Mutating a minibinder against a MaoC family dehydratase

The target was a MaoC family dehydratase from an Actinomycetota bacterium.

Target sequence: MALNLAFLNRSYPSLETFKVDQEKINLFSNAIGDDNDYVKQGFASPTFLISIQMGAMEVALFDPELGLDYSKVVHGEQNFEYKKPVKAGDELSFISTIEDIKSKVGNDFITIRSDVKDALGQDVATLKATLIARGTDN

Starting binder sequence: MSYPAFNIFFYGDGEEIVKVIKLFIKVLKGEDLDDEQKELYKKFAKLLRKAEKSENRTEDWEDFLKQ

A model of the two together, with the target as the first chain:
Amino acid sequence: MALNLAFLNRSYPSLETFKVDQEKINLFSNAIGDDNDYVKQGFASPTFLISIQMGAMEVALFDPELGLDYSKVVHGEQNFEYKKPVKAGDELSFISTIEDIKSKVGNDFITIRSDVKDALGQDVATLKATLIARGTDN
Amino acid sequence: MSYPAFNIFFYGDGEEIVKVIKLFIKVLKGEDLDDEQKELYKKFAKLLRKAEKSENRTEDWEDFLKQ
Repeated sequence: MALNLAFLNRSYPSLETFKVDQEKINLFSNAIGDDNDYVKQGFASPTFLISIQMGAMEVALFDPELGLDYSKVVHGEQNFEYKKPVKAGDELSFISTIEDIKSKVGNDFITIRSDVKDALGQDVATLKATLIARGTDN
Repeated sequence: MSYPAFNIFFYGDGEEIVKVIKLFIKVLKGEDLDDEQKELYKKFAKLLRKAEKSENRTEDWEDFLKQ
């Protein structure tokens, strides 16, 4: 089963803003063991935005016409590129795009890019996740 | 500031990616996790912390925050 290349460059804007507060920052930092002072000062851990990327992947992965077989997903990579930090009080919007779909030696790769902006429309971060589906054809 | 890529291995169980997606959405919404979700979250959190600590990234992150 092969990924549907018609999905290349499809974009999915967020329906609601993601409101960052200290409680969410603390919940995440406690779970990962980030006890640095910047957390107490209201700054999110560097990987905090993984939840935006997970939401973007939910939207893309649940479309059956894409053709992704969840049972074959064996690997994922995640990158975060920041322009400014995330802090308590921020309200973030984002647009997620299927940036790349390709096949190499029996594996399918799909890359989802999320462009994150603050309430003033300023760039906050670019997030990229690549999933690798094993054993797919075409 | 570029933050390091990290690898997530699903050990041949593709349902894990779906469960990870769902648990992080619950975390964002402040919803309670059940026992299975708590265990998966702890597993995934170790991967995230390892990525955050590699190659003196904490010092670079702190300098970035001062801008």

All structures and binding outcomes here were predicted by computation, not measured.

1. The first mutant changed binder F to T at position 6 and I to Y at position 21. F6, on the strand, lay against target Q78 and F80; I21, in helix 1, touched M54, M57 and E58. The pair seemed to leave predicted affinity intact, and the starting design remained the current lead. T6 kept only a backbone hydrogen bond with Q78, and Y21 touched only M54. The contacts did not explain why these losses were tolerated.

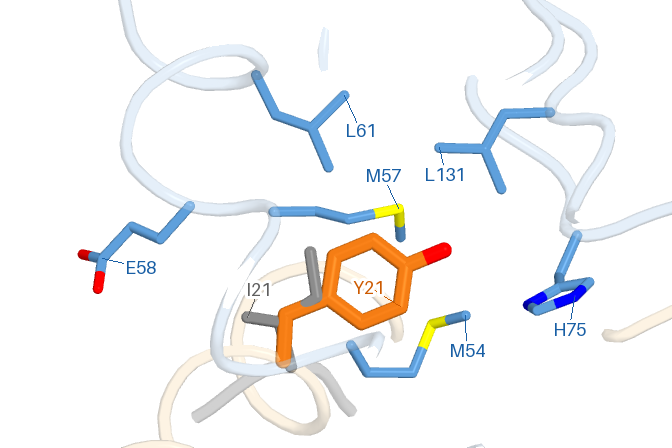
I to Y at position 21, with the old side chain gray, the new one orange, and target residues including M54, M57 and E58 blue. These views use one predicted model apiece and draw its polar contacts as dashes; a bond that most other predictions lack is treated as absent in the text.

2. Binder M became K at position 1, a loop residue whose backbone hydrogen-bonded with that of target Y82. In predicted binding, this was neither a gain nor a loss, and it was not kept. K1 made the same bond, which probably depended little on the side chain.

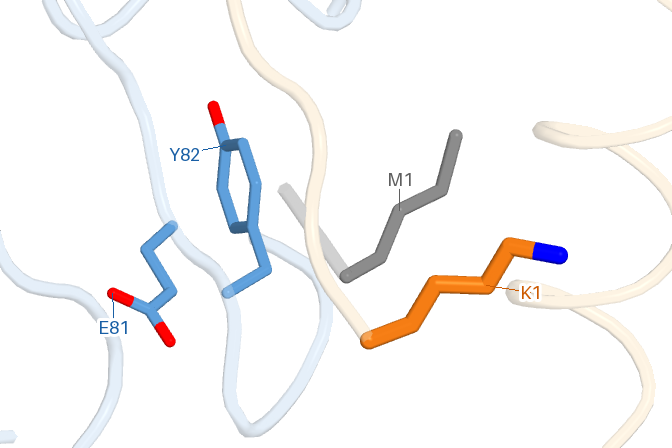
M to K at position 1, beside target E81 and Y82.

3. This mutant combined S to L at position 2 with E to A at position 52. Binder S2 hydrogen-bonded to target E81; E52, in helix 2, touched target P46, hydrogen-bonded to T47 and sat near the like-charged D34. The pair made for an essentially unchanged binder in the prediction and was set aside. L2 had no stable contact, and A52 only grazed T47. Relief of charge repulsion may have balanced the lost bonds.

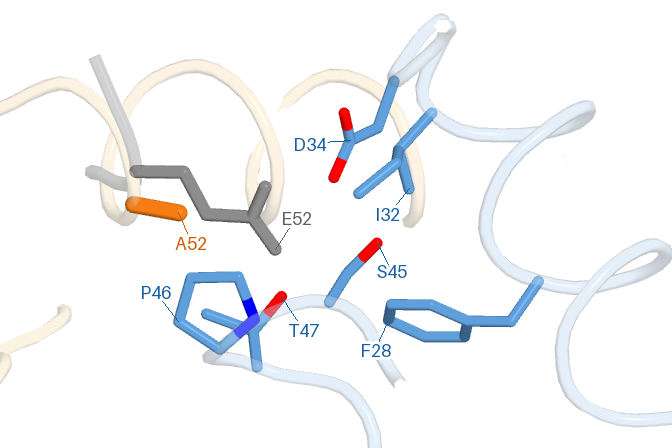
E to A at position 52, near target D34, P46 and T47.

4. Next came E to G at position 15 and N to Y at position 56, both at binder loop sites without lasting target contact. Predicted affinity turned out higher, and this mutant became the current lead. G15 formed a backbone hydrogen bond with target H75, while Y56 found no steady partner. Binder Y3, P4 and N7 gained contacts with target K83, Y82 and E77, respectively. Glycine's flexibility may have let the chain settle differently, but neither mutation was tested alone.

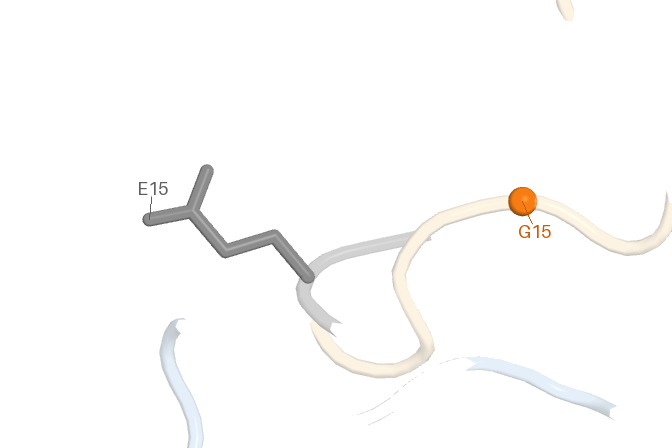
E to G at position 15, with the old binder overlaid on the new pose and no target residue close enough to draw.

5. In helix 3, L became K at position 65, where leucine had nestled against target Y38, F43 and P85. This variant was predicted to be a weaker binder than the current lead and was dropped. K65 still reached Y38 and F43 but lost P85. A charged side chain probably suited this patch of rings less well than a hydrophobic one.

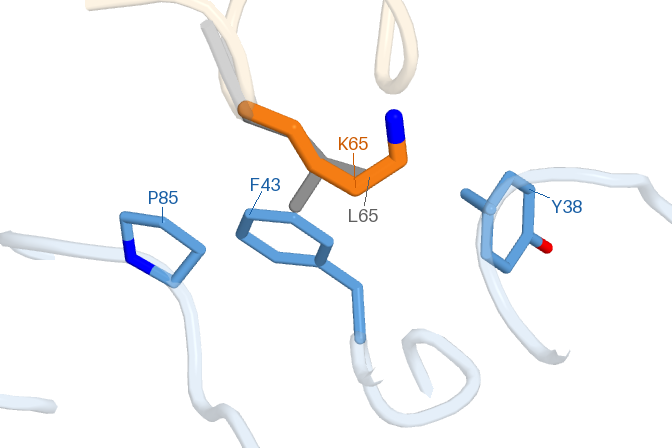
L to K at position 65, with target Y38, F43 and P85.

6. The mutations here were L to D at position 48 and Q to R at position 67. Binder L48, in helix 2, touched target F28, T47 and I50; the terminal Q67 had no regular partner. The model suggested lower affinity than before, so the current lead stood. Neither new residue held a target contact. Replacing leucine with a short, charged side chain on a mostly nonpolar surface was the likelier cause, though it was not isolated.

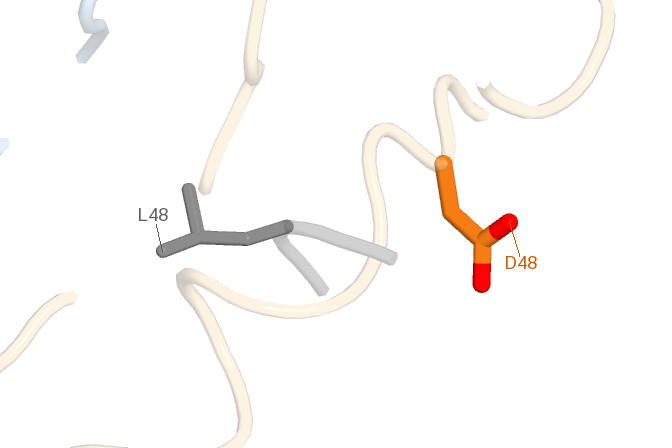
L to D at position 48, with the old binder overlaid on the new pose and no target residue within drawing range.

7. F to H at position 10 was paired with E to Q at position 52. Binder F10 lay along target H75 through Q78, with a backbone bond to G76, while E52 still sat near D34. Computed affinity seemed about the same, and neither mutation was kept. H10 only brushed H75, whereas Q52 hydrogen-bonded to both D34 and T47. Removing the repulsion may have offset the lost packing.

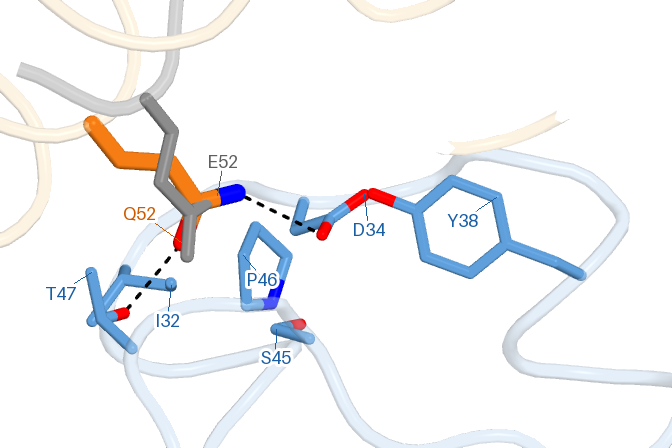
E to Q at position 52, among target D34, P46 and T47.

8. E to A at position 52 was now tried alone, removing the glutamate that bonded to target T47 but lay close to D34. In predicted binding it was an improvement, and it joined the current lead. A52 made no steady contact, but binder A45 and R49 gained contacts with target A31, and L48 with I32. Losing the charge probably let helix 2 seat better. Mutant 3 may have differed because it also changed S2 and began from an earlier design.

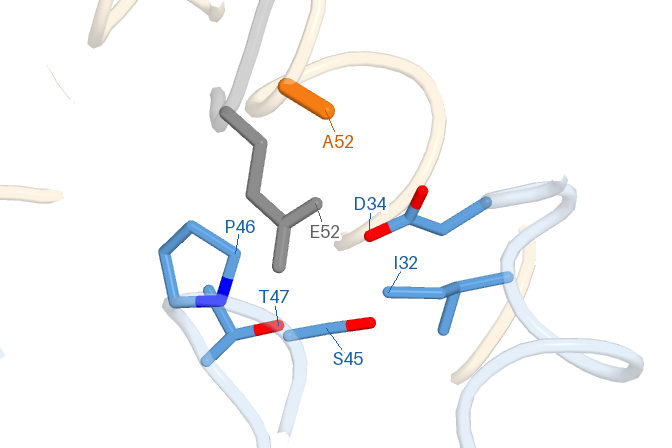
E to A at position 52, with target I32, D34, P46 and T47.

9. This mutant carried I to H at position 8 and L to F at position 65. Binder I8, on the strand, touched target F80 and shared a backbone bond with Q78; L65 met Y38, F43 and P85. The pair made for a far worse predicted binder and was discarded. F65 kept all three partners, but H8 lost both and merely skimmed H75 through E77. Binder F10 also lost its bond to target G76. Disrupted strand pairing seemed the likelier cause, although F65 could have contributed.

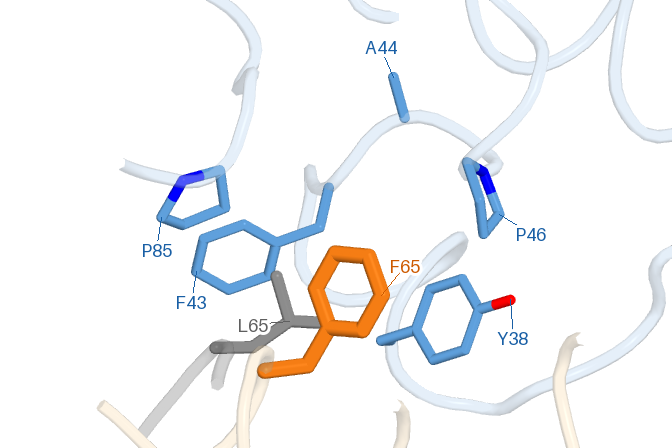
L to F at position 65, beside target Y38, F43 and P85.

10. Two strand residues changed, F to M at position 6 and F to I at position 9. By now binder F6 had shifted along the target, bonding through its backbone to N79 and F80 and resting against P46, T47 and F80; F9 touched E77. Predicted affinity turned out much lower, and the current lead stayed. I9 retained E77, and M6 kept the backbone bonds but lost P46. The ring at position 6 may have filled that space better, though the two effects were not separated.

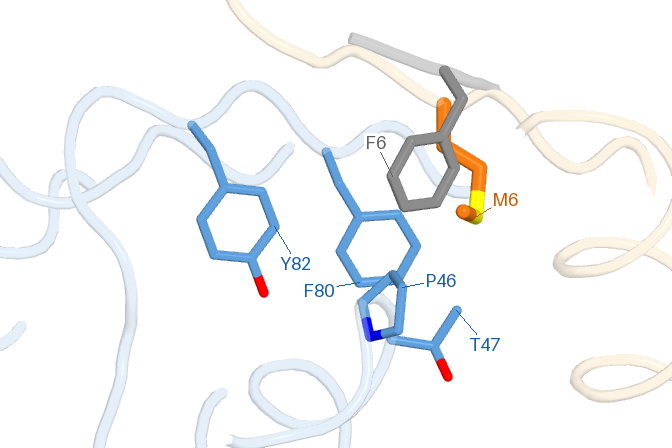
F to M at position 6, with target P46, T47, F80 and Y82.

11. M became S at position 1, which in the current lead no longer had a stable target contact. This variant was predicted to be a stronger binder and was carried forward. S1 had no stable contact either, and binder R49 lost a hydrogen bond to the backbone of target I32. The contacts did not explain the gain.

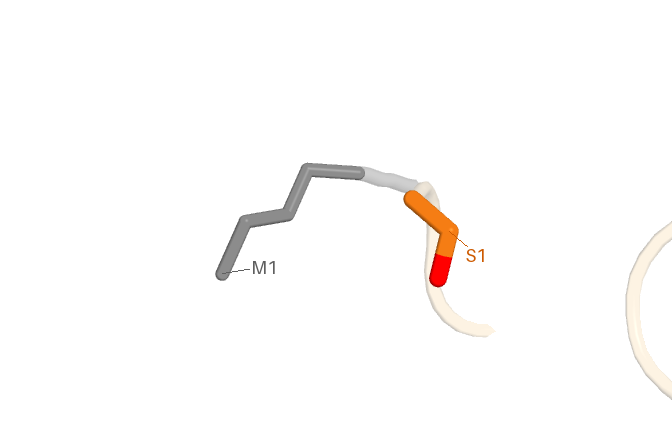
M to S at position 1, with no target residue near enough to show.

12. A to N at position 5 came with F to L at position 64. Binder A5, on the strand, touched target E81, and F64, in helix 3, spanned Y82 through P85. The model suggested that affinity fell sharply, so both were rejected. N5 kept E81 and added a hydrogen bond to N79, while L64 lost K83. The smaller leucine may have covered this stretch too poorly for an extra bond to compensate.

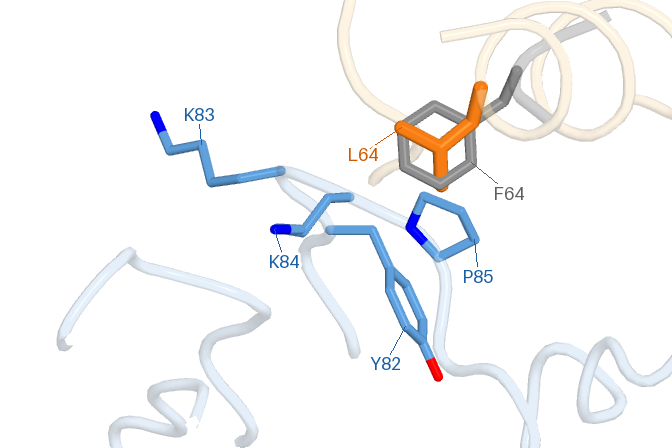
F to L at position 64, against target Y82, K83, K84 and P85.

13. The loop before helix 1 received G to P at position 14 and E to I at position 16. Binder G14 had grazed target H75, and E16 had grazed V73 and V74. The pair seemed to diminish predicted affinity and was not kept. P14 rested on V74 and I16 brushed V73, but binder F10 lost its packing against target G76 through Q78. A stiffer loop may have displaced it.

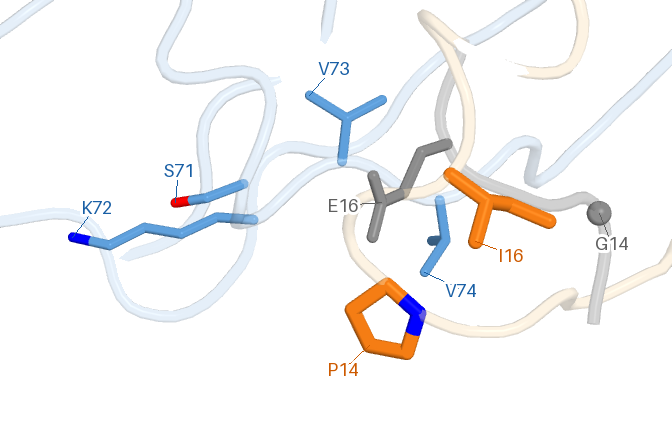
G to P at position 14 and E to I at position 16, near target V73 and V74, with the old binder overlaid on the new pose.

14. In helix 1, I became K at position 21, where isoleucine touched target M54 and E58. In predicted binding, this was a large step backward, and the current lead was retained. K21 formed a salt bridge with E58, but binder V18, I25 and L28 lost their contacts with target F62, G55 and I52, respectively. One ion pair apparently could not repay the disturbance along a hydrophobic helix face.

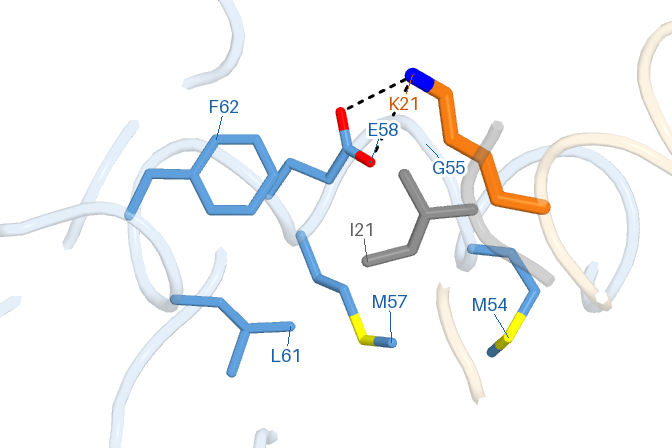
I to K at position 21, among target M54, G55, E58 and F62.

15. F to L at position 64 returned by itself, replacing the ring that lay across target Y82 through P85. It made for a much worse binder in the model and was dropped. L64 again lost K83, and binder P4 no longer packed against target Y82. This mutation alone was thus enough for a loss like that of mutant 12, probably because leucine lacks the ring's broad surface.

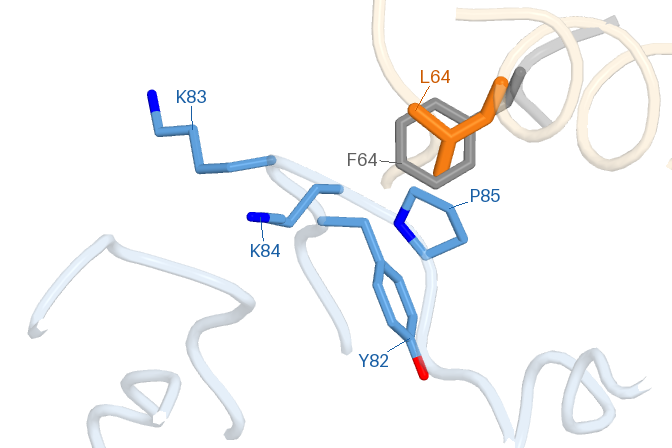
F to L at position 64, alongside target Y82 through P85.

16. Just before the strand, P became I at position 4. The proline had touched target Y82 and shared a backbone hydrogen bond with it. Predicted affinity turned out lower, so proline stayed. I4 kept both interactions, but binder Y3 lost target K83, and F10 lost packing with G76 and E77. Proline's rigidity may have helped align the neighboring chain.

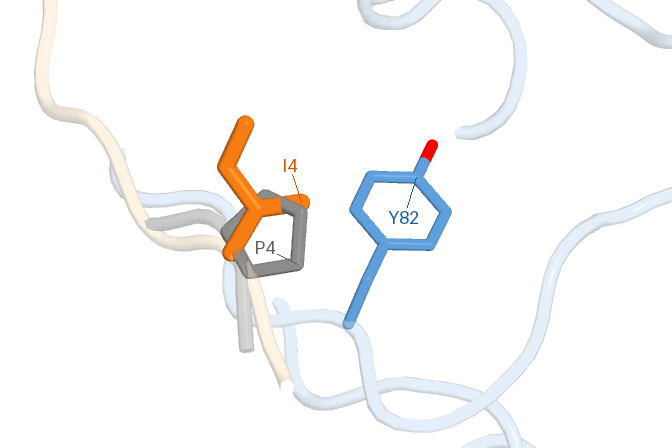
P to I at position 4, next to target Y82.

17. F became V at position 6, where the ring contacted target P46, T47 and F80. This variant was predicted to bind far more weakly than the current lead and was discarded. V6 retained the backbone bonds and F80 but lost P46 and T47, suggesting that side-chain reach mattered. Threonine may have been tolerated in mutant 1 because F6 did not yet occupy this site.

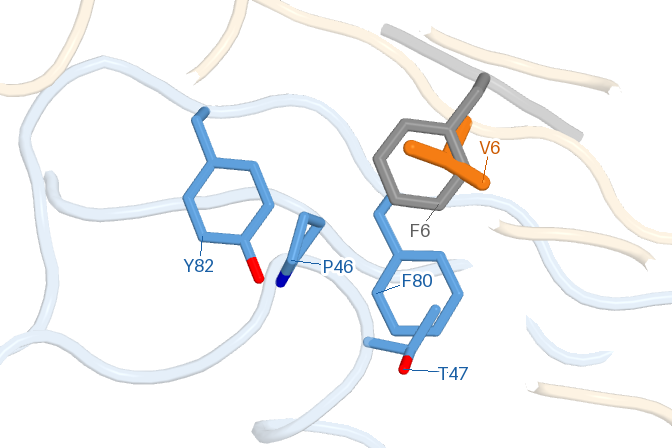
F to V at position 6, near target P46, T47 and F80.

18. On the strand, I became V at position 8, whose backbone hydrogen-bonded with that of target Q78. The model suggested lower affinity than before, and the mutation was not kept. V8 preserved the bond, but binder N7 and I17 lost packing with target E77 and H75, respectively. The contacts did not show how one missing methyl group caused this.

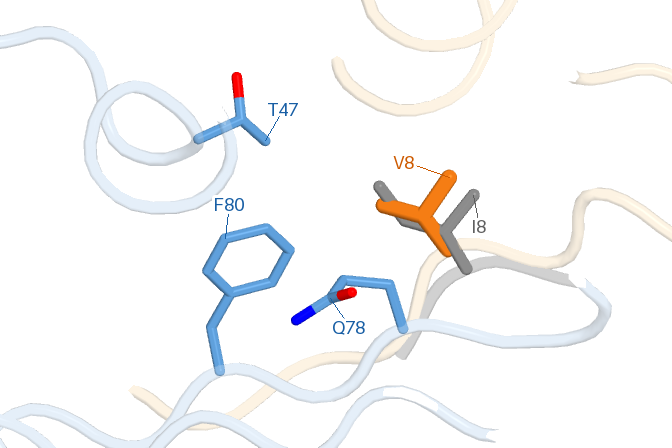
I to V at position 8, with target T47, Q78 and F80.

The best design overall was mutant 11, predicted to bind far better than the start, with a confidently modeled interface. It carried M to S at position 1, E to G at position 15, E to A at position 52 and N to Y at position 56, where the tyrosine now touched target P46.

Final binder sequence: SSYPAFNIFFYGDGGEIVKVIKLFIKVLKGEDLDDEQKELYKKFAKLLRKAAKSEYRTEDWEDFLKQ

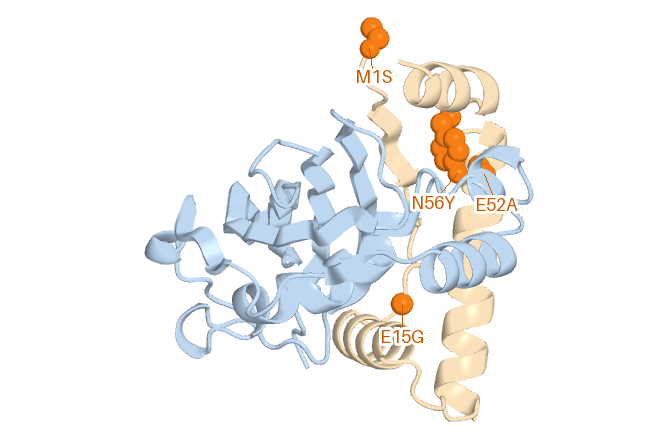
The whole final complex, with the target pale blue, the binder pale orange and side chains that differ from the start as orange spheres.

Against this target, the predictions favored a binder whose backbone paired with the stretch from H75 to Y82, with proline at binder position 4, an aromatic ring at 6 and isoleucine at 8. They also favored hydrophobic helix faces: binder I21 against target M54, L48 against F28 and I32, F64 across Y82 through P85, and L65 against Y38, F43 and P85. Small, neutral alanine was preferred to glutamate at 52, near target D34. Glycine at 15 and tyrosine at 56 were favored as a pair, and serine at 1 for no evident reason. The predictions argued against charges at 21, 65 and probably 48, and against smaller side chains at 6, 8 and 64 in the final pose.